Side-chain changes in a minibinder against a Georgenia N-acetyltransferase

Target, a RimJ/RimL family protein N-acetyltransferase from Georgenia (possibly one domain of it): MAGPLHVRAARPDDAVALAELHVRCWRETYAQGVPEPVYARMEEEAPARWARRLEDPDAGTTWVGTVRETGELAGFSRAEATGPGELRPLLLAGLYVLARWHGQGLGGALLEHAVGDAPAYLWVAEGNERAQRFYERAGFSLTGERRVEERFGGIADLRMVR

Starting minibinder, 83 residues: MRELRLTLPVPGADGKLVSVVVRNGRTVSFEADGYRFWVNFARLSDDDDAADIRIRVITEDLATGEFYNYKLPRIRWTEAPPR

The two are predicted to dock like this:
Amino acid sequence: MAGPLHVRAARPDDAVALAELHVRCWRETYAQGVPEPVYARMEEEAPARWARRLEDPDAGTTWVGTVRETGELAGFSRAEATGPGELRPLLLAGLYVLARWHGQGLGGALLEHAVGDAPAYLWVAEGNERAQRFYERAGFSLTGERRVEERFGGIADLRMVR
Amino acid sequence: MRELRLTLPVPGADGKLVSVVVRNGRTVSFEADGYRFWVNFARLSDDDDAADIRIRVITEDLATGEFYNYKLPRIRWTEAPPR
């Protein structure tokens, strides 16, 4: 029997659910490190941002994990083509799985759908050791680059590349 | 549509073409004529409209290490026959 989760490409009508999922995954991941005004701005802005991403055929590809029984979104991944001069031609722009659904292989499936074995880079939160180990098992390595995102309350990210 | 057959020109190979079959939601990789390719296909709906199909093709020039992202319409495709 198939497991409780299914992976499919996101559709434009997923925009609101993706916006809610994205914020919820951030709250689970960065709870004490991100100020509440940042979350409020994300909640306000995310639906329109996701709608634009999902409508634009050139903006990248988004995959969602869904709960078979309910249709609820359990996680997502997103890959975007990069411009000339970038470290790799593909950016893993996001990969998140709700904590309730960790440990069931959804993260690996979402990664495979988004980037496969292609050369790619990503940014992962400094201090998110679980995510860093996940990406290391998938063949990514830290580059030594670090950035601080002031618009997200000063979160520091580390670049990984494959 | 579960699989696509894609035909695309090999960079710098004077119009030489390669064909590959790629499954929905998967990446296939291969080498041809000094380049490595990564090809991905995603279907956004049950319609066969090209607007509901997303194809990504990445190449690496193995001599230089340079990467390229291909843009439509350089890629031709048809639905692959059922297995």

The site on the target spans strand residues such as Thr61, Trp63, Ala79, Ala81 and Leu90, a helical stretch from Glu112 to Val115, and loops carrying Pro57, Thr82, Arg88, Pro89 and Gly116 to Pro119. The binder meets it mainly with side chains from its strands. All structures and binding effects here are computed, and none is measured. Each mutant is made from the running best and compared with it.

1. G25S+L44W changes two binder loop residues. Gly25 grazes the target's Trp63, Glu112 and His113, and Leu44 lightly touches its Ala9, Ala10 and Arg11. The mutant is strongly disfavored by the calculation. Ser25 makes no lasting contact, Trp44 only brushes Ala9, and the binder shifts, bringing its Lys71 against the target's Asp58. Both new side chains are larger, so crowding could be what moves the binder, but their effects cannot be separated.

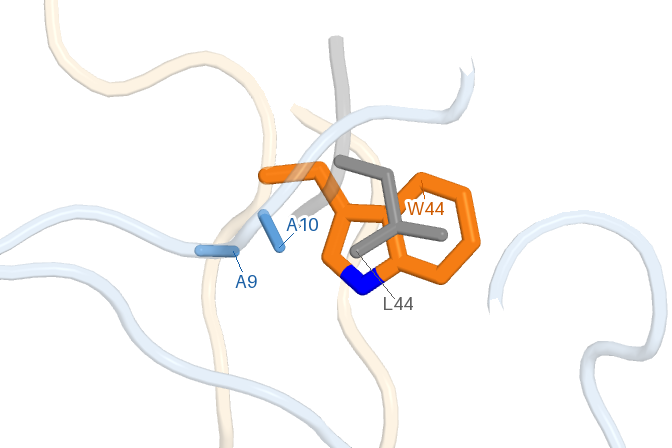
L44W near the target's Ala9 and Ala10, with the old side chain in gray, the new one in orange and target residues in blue. These views use one predicted model apiece and draw its polar contacts as dashes; the text counts only contacts that most of the models share.

2. R43A+R56M+I58K alters the binder's fourth and fifth strands. Arg43 just reaches the target's Ala9. Arg56 lies against the target's Leu90 and hydrogen-bonds to its Ala114 backbone, while Ile58 rests on its Pro89 and Leu90. Predicted affinity is far lower, and no reliable binding arrangement emerges. Methionine cannot donate arginine's hydrogen bond, and lysine brings a charge to a nonpolar patch, so either could be responsible.

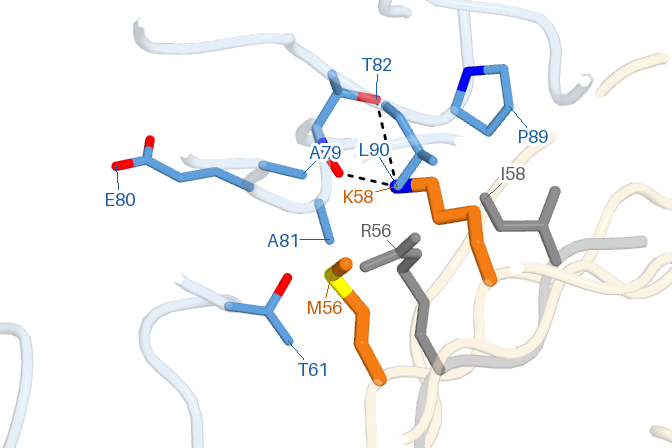
R56M and I58K with the target's Thr61, Ala79 to Thr82, Pro89 and Leu90.

3. W38M+R43S+R56S again changes the binder's Arg43, near the target's Ala9, and Arg56, at its Leu90 and Ala114. It also replaces Trp38, a fourth-strand residue covering the target's Asp117, Ala118 and Pro119. This mutant comes out far behind in the prediction, with the binder's placement too uncertain to assign contacts. Methionine lacks tryptophan's broad flat face and serine has little of arginine's reach, so the binder probably gives up contact surface in two places at once.

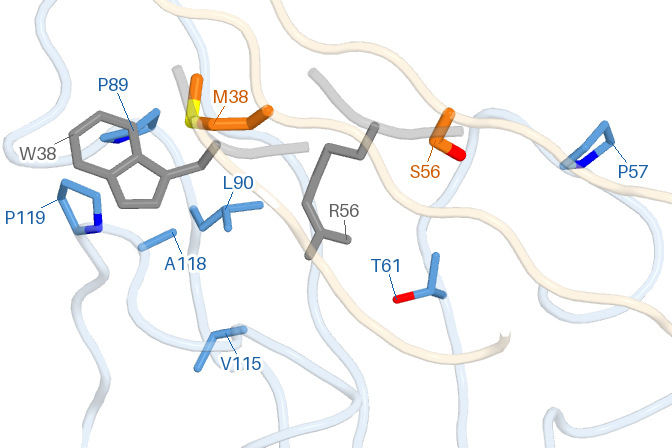
W38M and R56S with the target's Pro57, Thr61, Pro89, Leu90, Val115, Ala118 and Pro119.

4. R56K+N69D replaces the binder's Arg56, at the target's Leu90 and Ala114, together with Asn69 on the sixth strand, which hydrogen-bonds to the backbone of the target's Thr82 and Pro89. The calculation disfavors the pair by a wide margin and finds no dependable way to seat the binder. Both changes look conservative, yet lysine keeps arginine's charge without its flat, multi-donor tip, and aspartate keeps asparagine's shape without its amide donor. The target's backbone may need those particular groups, though neither change is tested alone.

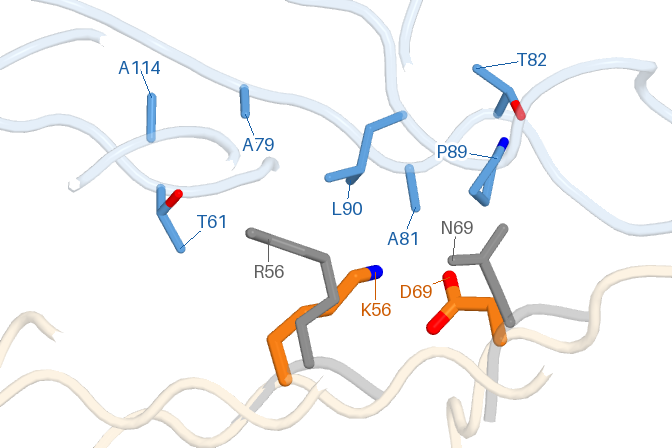
R56K and N69D with the target's Thr61, Ala79, Ala81, Thr82, Pro89, Leu90 and Ala114.

5. L44W+N69F changes the binder's Leu44, loosely touching the target's Ala9 to Arg11, and Asn69, bonded to the target's Thr82 and Pro89 backbone. Predicted affinity is much lower. Trp44 settles against the target's Ala9 and Pro12, and Phe69 against its Ala81, but the backbone bonds are gone. The binder's Arg26 also loses its hydrogen bond to the target's His113, and its Phe67 leaves the target's Arg88. The new nonpolar contacts apparently do not repay these losses.

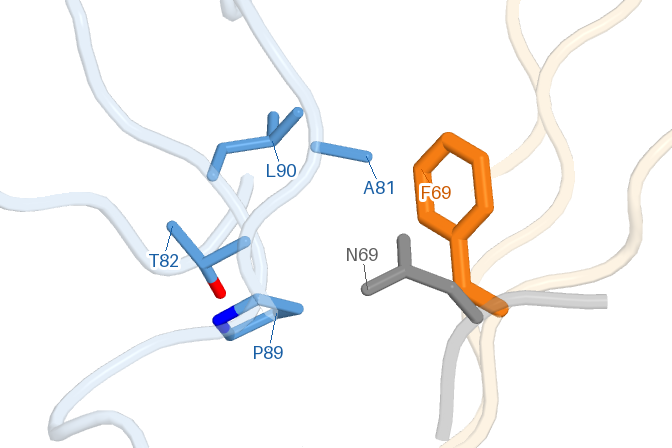
N69F with the target's Ala81, Thr82, Pro89 and Leu90.

6. R43A+Y68E changes the binder's Arg43, at the fringe of the target's Ala9, and Tyr68, a sixth-strand residue with no stable target contact. The mutant is favored by the calculation and becomes the running best. Ala43 still skims Ala9, and Glu68 just reaches the target's Pro89, contacts too faint to explain the gain. Since alanine is tolerated at 43, the changes at 56 and 58 are the likelier cause of the result in mutant 2.

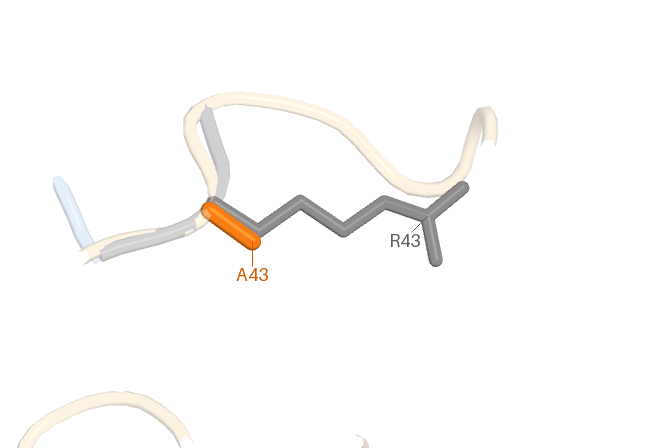
R43A, with no target residue close enough to be drawn.

7. S29R+F67L changes two residues facing the target's loops. The binder's Ser29, on the third strand, hydrogen-bonds to the target's Asp117, and Phe67, on the sixth, lies against its Arg88, Pro89 and Pro119. Predicted affinity is higher, and both changes join the running best. Arg29 forms a salt bridge with Asp117, while Leu67 keeps both prolines and lets go of Arg88. Pairing the acid with a positive charge is a plausible source of the gain, though the smaller leucine may also fit the prolines better.

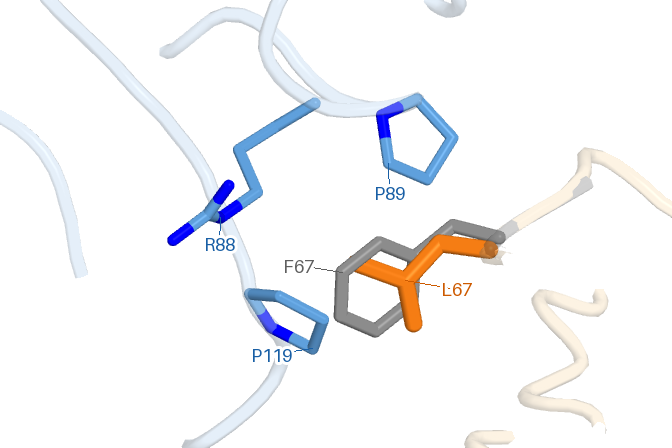
F67L with the target's Arg88, Pro89 and Pro119.

8. L44Q+N69H replaces the binder's Leu44, at the edge of the target's Ala9 to Arg11, and Asn69, which bonds to the target's Thr82 and Pro89 backbone and leans on that proline. The pair comes out behind in the prediction. Gln44 makes only glancing contacts, now including the target's Leu54, and His69 rests on the target's Ala81 without the backbone bonds. Elsewhere, the binder's Ala42 gains contact with the target's Thr61, and its Arg54 bonds to the backbone of the target's Leu54 and Asp56, without making up the difference. Like phenylalanine, histidine may be unable to reproduce the fit of the small amide.

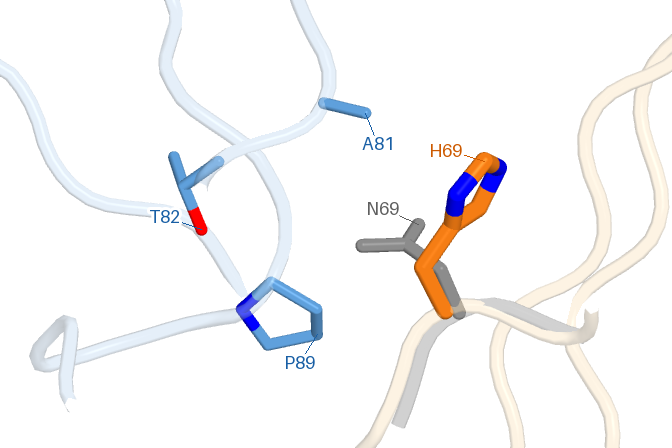
N69H with the target's Ala81, Thr82 and Pro89.

9. L44M+R56E pairs a change at the binder's Leu44, beside the target's Ala9 to Arg11, with one at Arg56, which engages the target's Leu90 and Ala114 backbone. The calculation disfavors this mutant. Met44 grazes the same residues as leucine, plus the target's Pro12 and Leu54. Glu56 only brushes the target's Gly60 and Ala81, and the binder's Ile58 also comes away from Leu90. Glutamate is shorter than arginine and cannot donate to a backbone carbonyl, which probably loosens this patch, although Met44 may contribute.

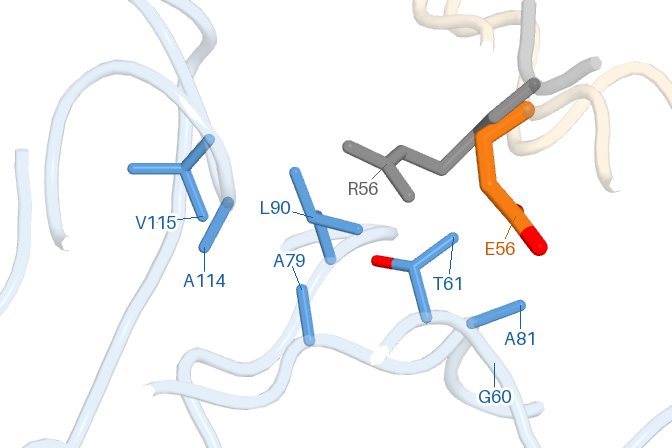
R56E with the target's Gly60, Thr61, Ala79, Ala81, Leu90, Ala114 and Val115.

10. V39A+N40S+D52N changes the binder's Val39 and Asn40 on the fourth strand and Asp52 in a loop. Only Asn40 touches the target, faintly, at His113. The mutant comes out ahead in the prediction, and all three changes are carried forward. None of the new residues holds a target contact, but the binder's Arg56 gains a hydrogen bond to the target's Ala79 backbone. The benefit looks indirect, perhaps because smaller side chains let the sheet settle differently, and it cannot be assigned to one change.

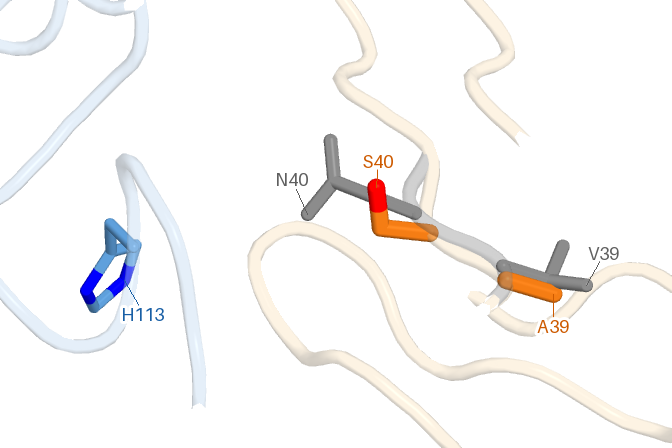
N40S and V39A near the target's His113.

11. K71P+P73S+W77P alters two binder loop positions and one on the seventh strand, none in regular contact with the target. Predicted affinity is about the same, so the running best stands. The new residues also stay off the target, which probably explains why even adding and removing prolines matters so little here.

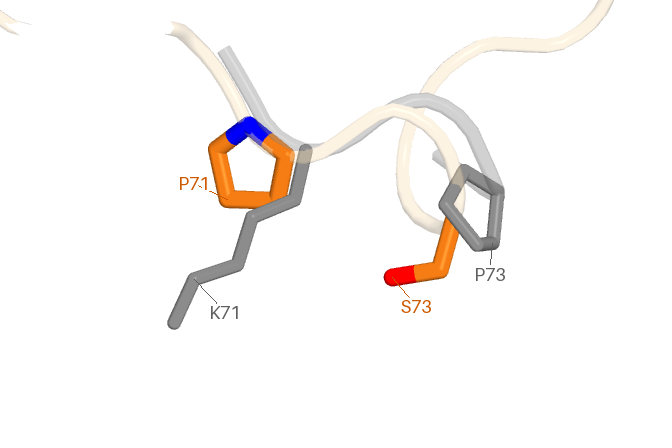
K71P and P73S, with no target residue near enough to be drawn.

12. Y70V+K71P changes neighboring binder loop residues that have no persistent target contact. The prediction puts it level with the running best, and it is not kept. Val70 and Pro71 stay clear of the target. The binder's Arg54 gains contact with the target's Thr61, and its Arg56 trades the bond to the target's Ala79 backbone for one to Thr61. That arginine seems to have a choice of comparable partners.

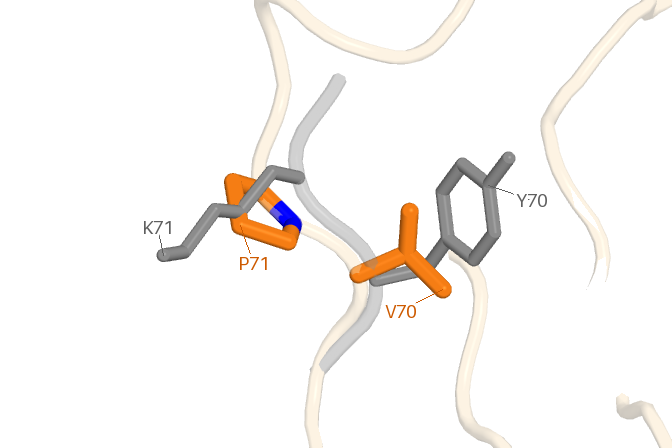
Y70V and K71P, with no target residue within drawing range.

13. R26L+T27H changes a binder loop beside the target's helical stretch. Arg26 hydrogen-bonds to the target's His113, and Thr27 skims its Val115, Gly116 and Asp117. Predicted affinity is lower. Leu26 holds no target contact, whereas His27 bonds to the target's Glu112 backbone and presses against its His113, Val115 and Gly116. Losing the arginine may cost more than the histidine returns, or the histidine may fit less comfortably than its contacts suggest.

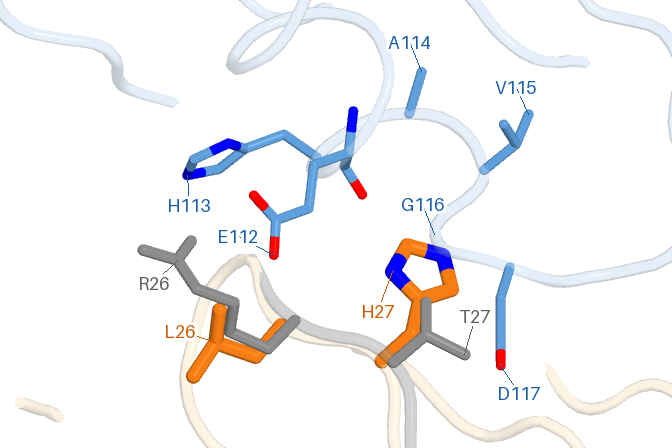
T27H and R26L with the target's Glu112 to Asp117.

14. V10I+K16E+S45A changes three binder loop residues, none of which holds a contact with the target. The calculation neither favors nor disfavors the mutant, and the running best is unchanged. The replacements make no stable contacts either, and even the charge reversal at 16 appears too remote to matter.

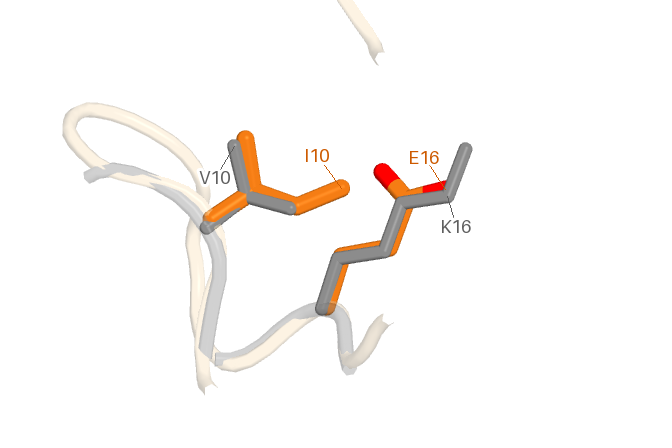
V10I and K16E, with no target residue close enough to show.

15. D33E+I53V changes the binder's Asp33, in a loop, and Ile53, on the fifth strand, both without lasting target contact. It comes out roughly even in the prediction and is not carried forward. Neither new residue engages the target. The binder's Arg56 again switches from the target's Ala79 backbone to its Thr61, supporting the idea that these arrangements are nearly equivalent.

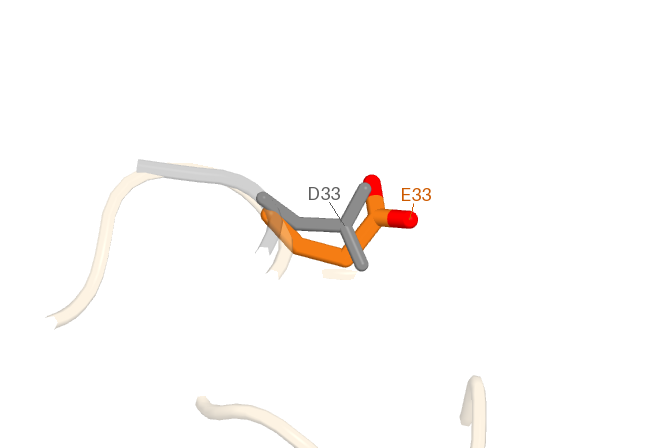
D33E, with no target residue near enough to appear.

The overall best is mutant 10, which carries S29R+V39A+N40S+R43A+D52N+F67L+Y68E. Its predicted affinity is far higher than that of the starting design, and its interface is modelled with confidence.

Final minibinder: MRELRLTLPVPGADGKLVSVVVRNGRTVRFEADGYRFWASFAALSDDDDAANIRIRVITEDLATGELENYKLPRIRWTEAPPR

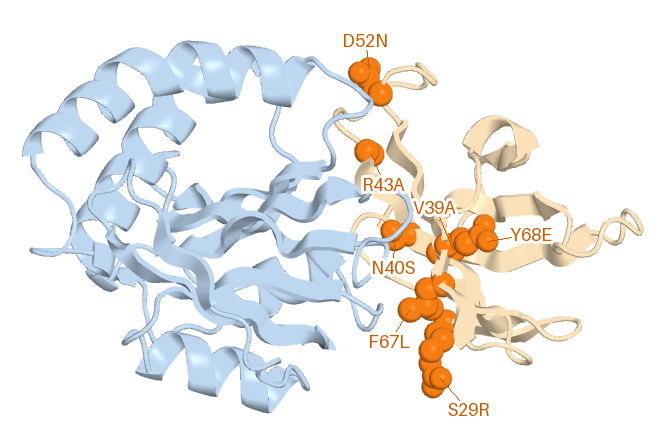
The whole final complex, with the target in pale blue, the binder in pale orange and the side chains that differ from the start as orange spheres.

The predictions favor a binder that covers the target's prolines and Leu90 with nonpolar side chains and places hydrogen-bond donors around them. The binder's Trp38 spreads its ring over the target's Asp117 to Pro119 and, in the final model, bonds to the Asp117 backbone. Ile58 covers the target's Pro89 and Leu90, and Leu67 its Pro89 and Pro119, so position 67 needs no aromatic ring. The binder's Ala42 against the target's Trp63 and its Arg54 against Pro57 complete the packing, though neither is varied.

For the polar contacts, the predictions favor arginine at binder position 56, long enough to lie on the target's Leu90 and bond to a nearby acceptor, and asparagine at 69 for the target's Thr82 and Pro89 backbone. They also favor arginine at 29, paired with the target's Asp117, and at 26, bonded to its His113.

Every mutant replacing the binder's Arg56, Asn69 or Leu44 is disfavored, as are those shrinking Trp38, charging position 58 or replacing Arg26. These changes always come with others, so the individual costs are inferred, least securely for the lightly engaged Leu44. The predictions argue against trading established hydrogen bonds for bulk, even when new contacts appear. Changes away from the interface mostly leave predicted affinity alone, although some favored mutants owe their advantage to positions with little direct contact.